Engineer: The target is a CHRD domain-containing protein from unclassified Acidobacteriota, possibly just one domain: MSRMHRSIALFAIASCVFLAACNDNGTTTPSAAPVVFSATLVPSNEVPPVSNAEQAGHGAVQIQFDLTRDAGGAITGAVGTFYFQLTGYPPGTTIVGAHIHPAPAGVNGPVIISTGLATANTRVLDDGTGEFSFTGVFADPALVQQIINNPPAFYFNVHSTTNPGGFSRGQLVRVQ

The starting design is a 71-residue minibinder: MDLDSMSPDELLELLVELTQIVEAHGLYMDEEDLMGDDPPDTGPPERRAFAREVRDTYREIYRALAERAAQ

Predicted complex (target, then binder):
């Protein structure tokens, strides 16, 4: 119990220190601390739920936005860092997209923030497992503000050649 | 429908509603279709015109959301 609790706290502390270092210069314009979201990614969260071999896996994502704000506190710039991990999928599963979408659980919404993963630069789960990081992702400040206001109204979705509508999905939860 | 009078929550619900209509017509629009500079290419001319109209509608909703945040 206490060992798991301490490990989680150390991980969170390390993340905060890293994020604070990015904002702790003191010589630039005021900027907010980074915001961080996560989601558990499961094929049964897709709409409709995945019913082929890609239903066997799961994963998780962590999404960090580094923010710039004006004097009134409004977000004027947002840069995203996406880290997601997938496991238990059929070997050779080919990822063709990864995005944030607006919609509550049980319904689909359009792409609003792309990681930059696309058909021109796919990723393959050679043994059904993989970890992927996408940095420097510019995001519309207005959309990031809406995500901050109500994270579960947005989801992260990973798309494959077999399931172009998505094969692993989870609603966002704020973790920092 | 007057987008200027809608709250951010209503605009987000409209995005979801539009997606249900698009799916009911058997259309899927990827990130390039929605966010790219080029018109969507979804087959014959009348279907491409419909897809462009859908993309333009999504973009008007996104613009309205951005205006709410900018005050």
């Amino acid at each position: 119990m206490s060992r798991m609790h301490r490990s989680i706290a150390l991980f969170a502390i390390a993340s905060c220190v890293f994020l604070a270092a990015c904002n702790d210069n003191g010589t630039t314009t005021p900027s907010a601390a980074p915001v961080v979201f996560s989601a558990t990614l499961v094929p049964s969260n897709e709409v409709p739920p995945v019913s082929n071999a890609e239903q066997a896996g799961h994963g998780a994502v962590q999404i960090q936005f580094d923010l710039t704000r004006d004097a009134g506190g409004a977000i004027t710039g947002a840069v995203g860092t996406f880290y997601f991990q997938l496991t238990g999928y059929p070997p050779g599963t080919t990822i063709v997209g990864a995005h944030i979408h607006p919609a509550p659980a049980g319904v689909n919404g359009p792409v609003i923030i792309s990681t930059g993963l696309a058909t021109a630069n796919t990723r393959v789960l050679d043994d059904g497992t993989g970890e992927f990081s996408f940095t420097g992702v510019f995001a519309d400040p207005a959309l990031v503000q809406q995500i901050i206001n109500n994270p579960p109204a947005f989801y992260f979705n990973v798309h494959s050649t077999t399931n172009p509508g998505g094969f692993s999905r989870g609603q966002l939860v704020r973790v920092q | 429908m007057d987008l200027d009078s809608m709250s951010p929550d209503e605009l987000l619900e409209l995005l979801v509603e539009l997606t249900q209509i698009v799916e009911a017509h058997g259309l899927y629009m990827d990130e390039e279709d929605l966010m790219g500079d080029d018109p969507p290419d979804t087959g014959p001319p009348e279907r491409r015109a419909f897809a462009r109209e859908v993309r333009d509608t999504y973009r008007e909703i996104y613009r309205a959301l951005a205006e709410r945040a900018a005050q």

How does it sit?

Analyst: Every structure and outcome here is computed, and none is measured. Binder helix 1 lies along a target loop spanning A103 to P110 and also reaches F154. Helix 2 meets the target's H99, P110 to I112, and S114. Helix 3 touches P110 to I112 and the target's helical A142 and L143.

Engineer: T19N in the binder would impair recognition of the target. True?

Analyst: True, predicted recognition is badly impaired. T19 in helix 1 packs against the target's N108 and G109. Asparagine gives up threonine's methyl group for an amide, which may fit less well in this setting, and the variant finds no reliable pose.

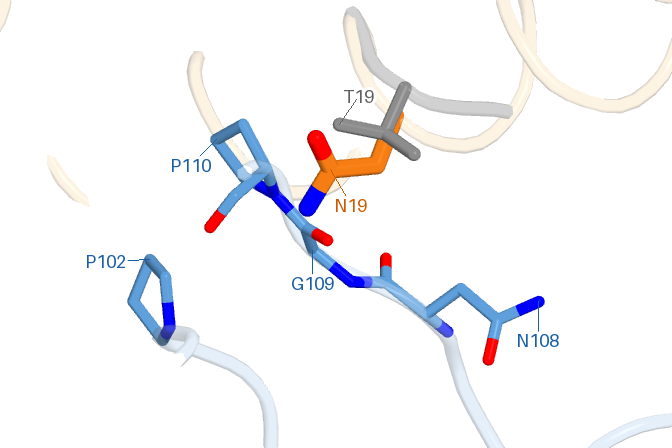
T19N overlaid on the earlier pose near target N108, G109 and P110, with the old side chain gray, the new one orange and target residues blue. Here and below, any dashes link polar atoms that lie close in one sampled model; the description keeps to bonds found in a majority of the models.

Engineer: Would L34F with M35Q make the binder better?

Analyst: Probably not; it looks worse. In helix 2, L34 rests on target P110 and M35 on V111 and I112. Extra bulk or a polar amide could each disturb this greasy patch, and the docking becomes uncertain.

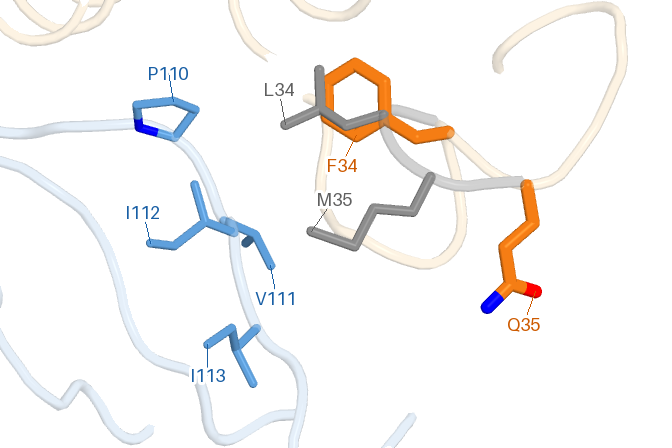
L34F and M35Q overlaid on the earlier pose beside target P110, V111 and I112.

Engineer: Gain, loss or no change from E31S with Y58M?

Analyst: A large predicted loss. E31 hydrogen-bonds to target H99 and S114, while Y58 in helix 3 lies against P110. Serine probably lacks the reach and methionine lacks the ring, but either could be responsible.

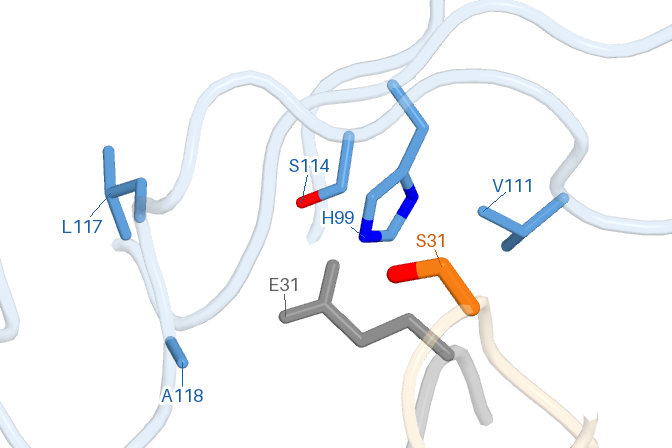
E31S overlaid on the earlier pose near target H99, V111 and S114.

Engineer: Is P8L with L12R affinity-enhancing, affinity-reducing or neutral?

Analyst: Strongly affinity-reducing, by prediction. In helix 1, P8 only grazes target Q146, whereas L12 sits against F154. A charge at that hydrophobic contact is a plausible cause, though P8L may contribute.

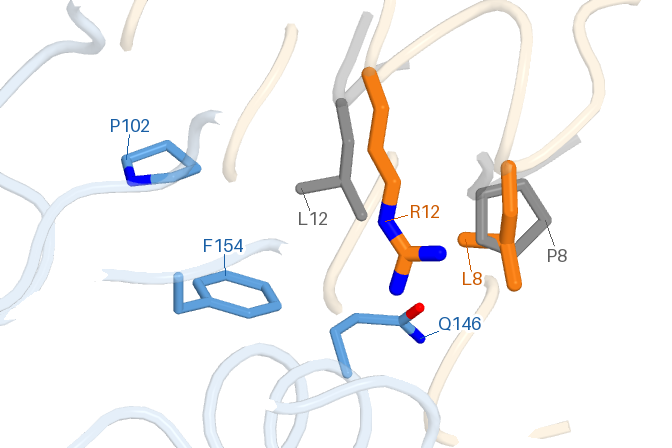
P8L and L12R overlaid on the earlier pose near target Q146 and F154.

Engineer: Should the T19V, L65A variant bind worse than the working design?

Analyst: Yes, it is expected to be far worse. Valine removes T19's hydroxyl beside target N108 and G109, and alanine shortens the helix 3 side chain that reaches L143. No dependable pose remains to separate their effects.

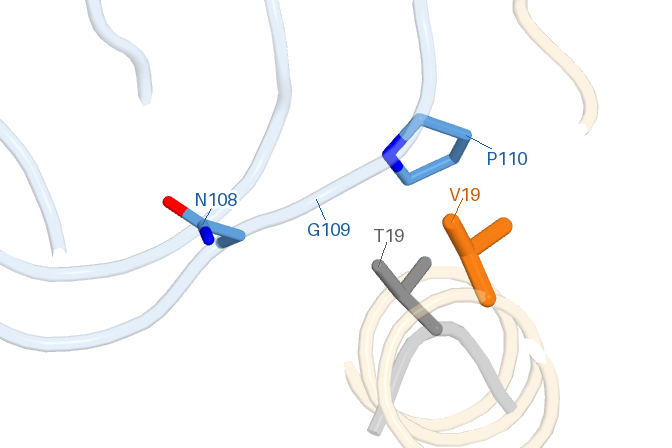
T19V overlaid on the earlier pose beside target N108, G109 and P110.

Engineer: With E23Y, would the binder hold the target more firmly?

Analyst: No, much less firmly in the prediction. E23 in helix 1 both hydrogen-bonds to target N108 and packs against it. A rigid aromatic ring probably cannot reproduce the carboxylate's bonding geometry, and the binder has no clear placement.

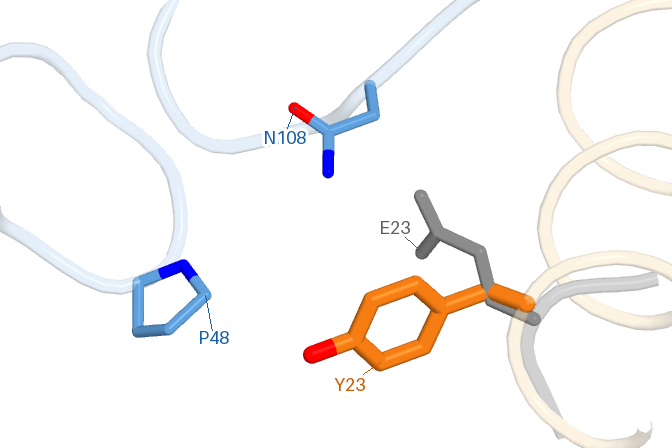
E23Y overlaid on the earlier pose near target P48 and N108.

Engineer: L15I with L65F would impair recognition. True?

Analyst: True, severely so in the model. L15 in helix 1 contacts target P110, and L65 contacts L143. Both substitutions stay hydrophobic, which suggests that shape matters at one position or both.

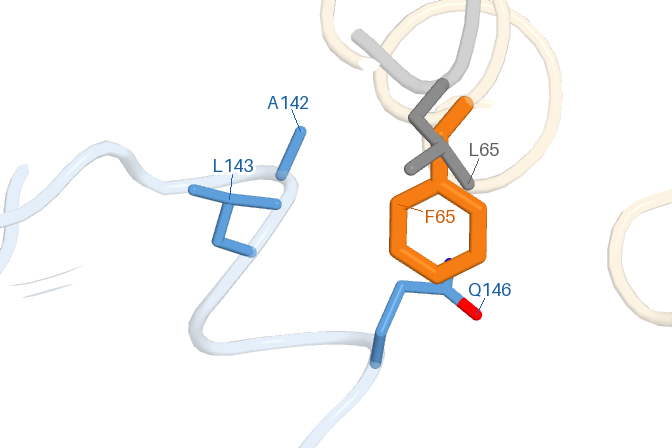
L65F overlaid on the earlier pose near target A142, L143 and Q146.

Engineer: Would E23R with A69L improve the binder?

Analyst: Probably not; it looks far worse. Arginine reverses the charge beside target N108, and leucine adds bulk where helix 3 meets A142. Losing E23's hydrogen bond would fit the E23Y result, but crowding is also possible.

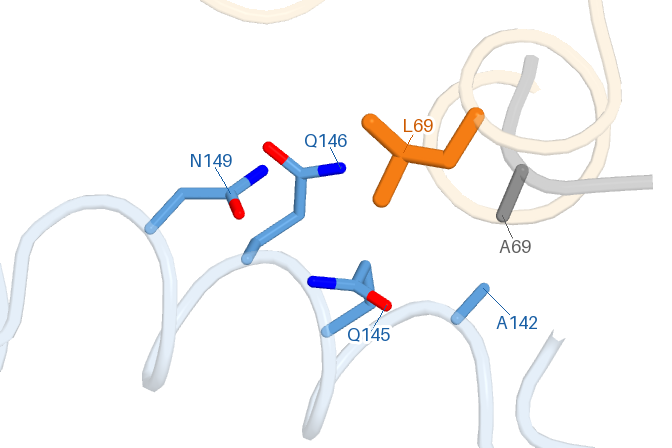
A69L overlaid on the earlier pose near target A142, Q145 and Q146.

Engineer: Gain, loss or no change from P8L with V16W?

Analyst: A heavy predicted loss. V16 in helix 1 nestles against target A103 and V107, where tryptophan may be too large. P8L, beside Q146, has now appeared in two poor variants, so it cannot be cleared.

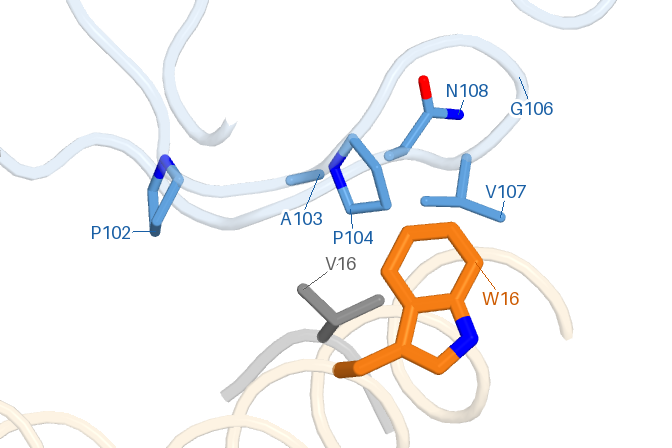
V16W overlaid on the earlier pose near target P102, A103 and V107.

Engineer: How would you categorise the substitution V16I?

Analyst: As affinity-enhancing, by prediction. Isoleucine keeps the contact with target A103 and trades V107 for P102. One extra carbon seems to fill the space better while keeping valine's branching. The working design now carries I16.

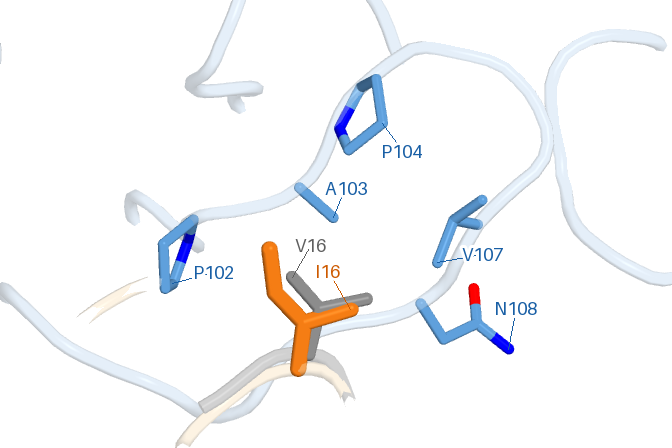
V16I near target P102, A103 and V107.

Engineer: Should L15F with L34I bind worse than that design?

Analyst: Yes, far worse, as modelled. L15 lies against target P110, while L34 now only brushes P110 and V111. A ring at 15 may crowd the proline, though L34I could also matter. Neither gets a trustworthy placement.

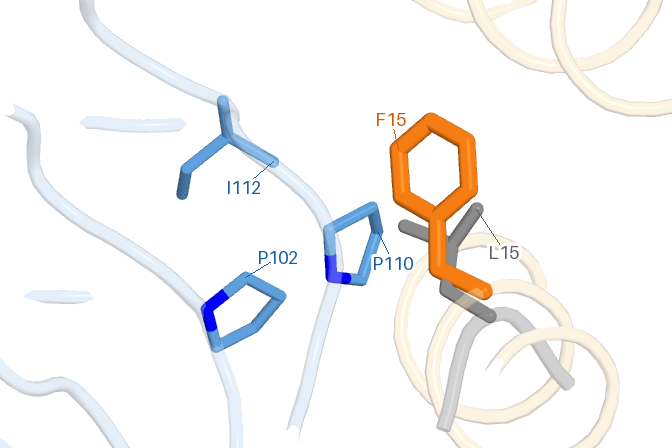
L15F near target P102, P110 and I112.

Engineer: With I16 in place, would T19N give a firmer hold?

Analyst: No, the predicted hold is much weaker. T19 still lies against target N108 and G109, and replacing it again leaves the pose unresolved. I16 is not enough to accommodate asparagine.

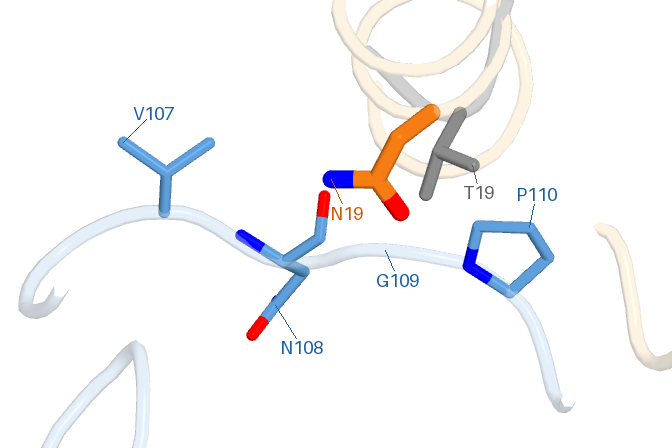
T19N overlaid on the earlier pose near target V107, N108 and G109.

Engineer: T19N together with Y62L would impair recognition. True?

Analyst: Not true; predicted recognition improves greatly. N19 hydrogen-bonds to the target's N108 backbone and packs against G109 and P110, while binder Q20 loses its bond to that backbone. In helix 3, Y62 gives up its hydrogen bond to the V111 backbone, Y58 takes it over, and L62 meets L143. Binder Y28 loses a bond to the P164 backbone and gains contact with H159.

Y62L is the only difference from the previous variant, so the smaller side chain may let the binder settle where asparagine fits. Its effect without N19 is unknown. Both carry forward.

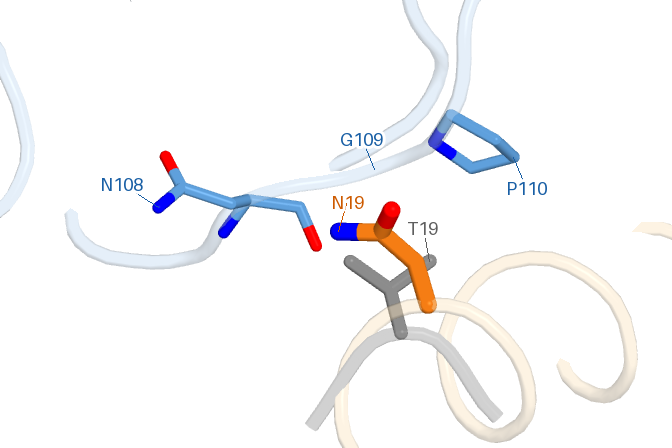
T19N beside target N108, G109 and P110.

Engineer: Would L27F with T42E make the binder better?

Analyst: Probably, yes. Both lie in binder loops, and neither touches the target consistently before or after. E31 gains packing against target H99, but the contacts do not really explain the improvement. Both join the working design.

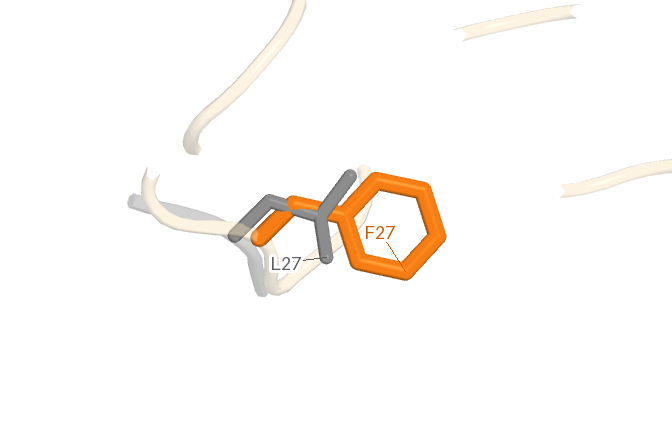
L27F, with no target residue close enough to be drawn.

Engineer: Gain, loss or no change from D9L with L15A?

Analyst: A predicted loss. Position 9 in helix 1 only skims target Q146 either way, while A15 nearly loses leucine's contact with P110. That gap is the likelier cause, and it comes despite new contacts from binder P8 to Q146 and from E31 to S114.

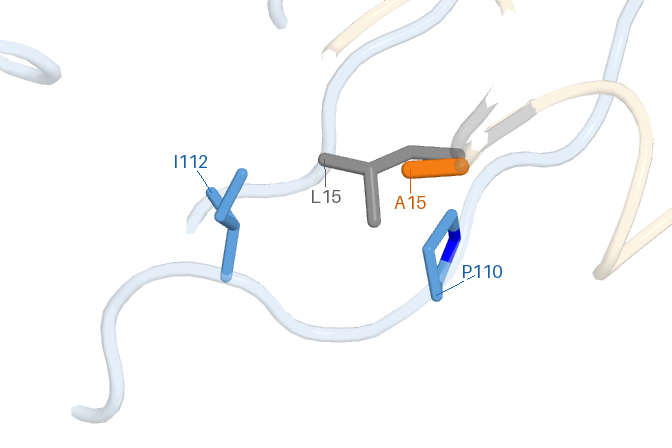
L15A near target P110 and I112.

Engineer: Is L15F with E32W affinity-enhancing, affinity-reducing or neutral?

Analyst: Sharply affinity-reducing in the model, with no convincing pose. Phenylalanine again replaces the leucine on target P110, and tryptophan replaces a helix 2 residue that hardly reaches A118 and T119. Crowding at 15 would fit both L15F variants, though neither isolates it.

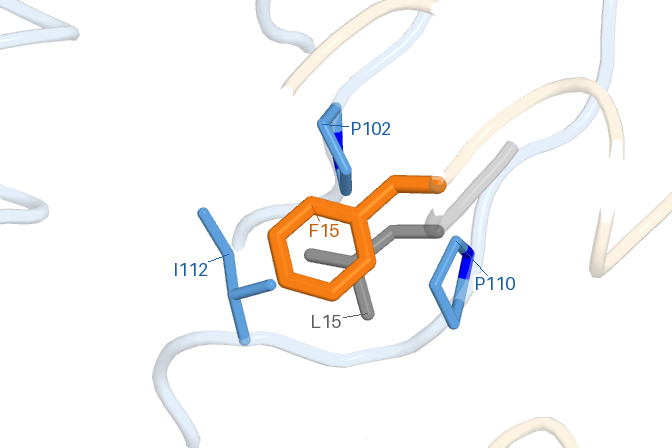
L15F beside target P102, P110 and I112.

Engineer: Which design comes out best overall?

Analyst: The one carrying V16I, T19N, L27F, T42E and Y62L. It is predicted to bind far better than the start, with a confidently modelled interface: MDLDSMSPDELLELLIELNQIVEAHGFYMDEEDLMGDDPPDEGPPERRAFAREVRDTYREILRALAERAAQ

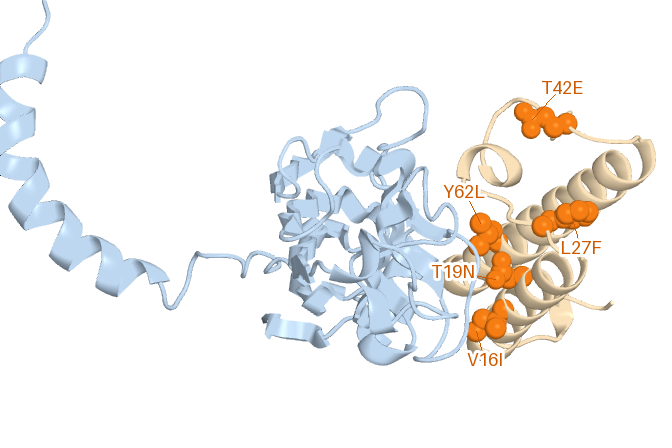
The final complex, with the target pale blue, the binder pale orange and side chains that differ from the start as orange spheres.

Engineer: What does this target want from a binder?

Analyst: The predictions favor fitted hydrophobic side chains around the target's P102 to I112 stretch: binder I16 on P102 and A103, L15 and Y58 on P110, and M35 on V111 and I112. Alongside them, L12 covers F154, L62 and L65 cover L143, and a small A69 meets A142.

The favored polar partners are binder N19 and E23 for N108, E31 for H99, Y28 for H159, and Y58 for the V111 backbone. Asparagine at 19 is favored only with leucine at 62.

The clearest things to avoid are tyrosine at 23 and asparagine at 19 while Y62 remains. The paired substitutions also caution, less directly, against resizing or reshaping L15 and L65, placing a charge at 12 or a large ring at 16, and shortening E31.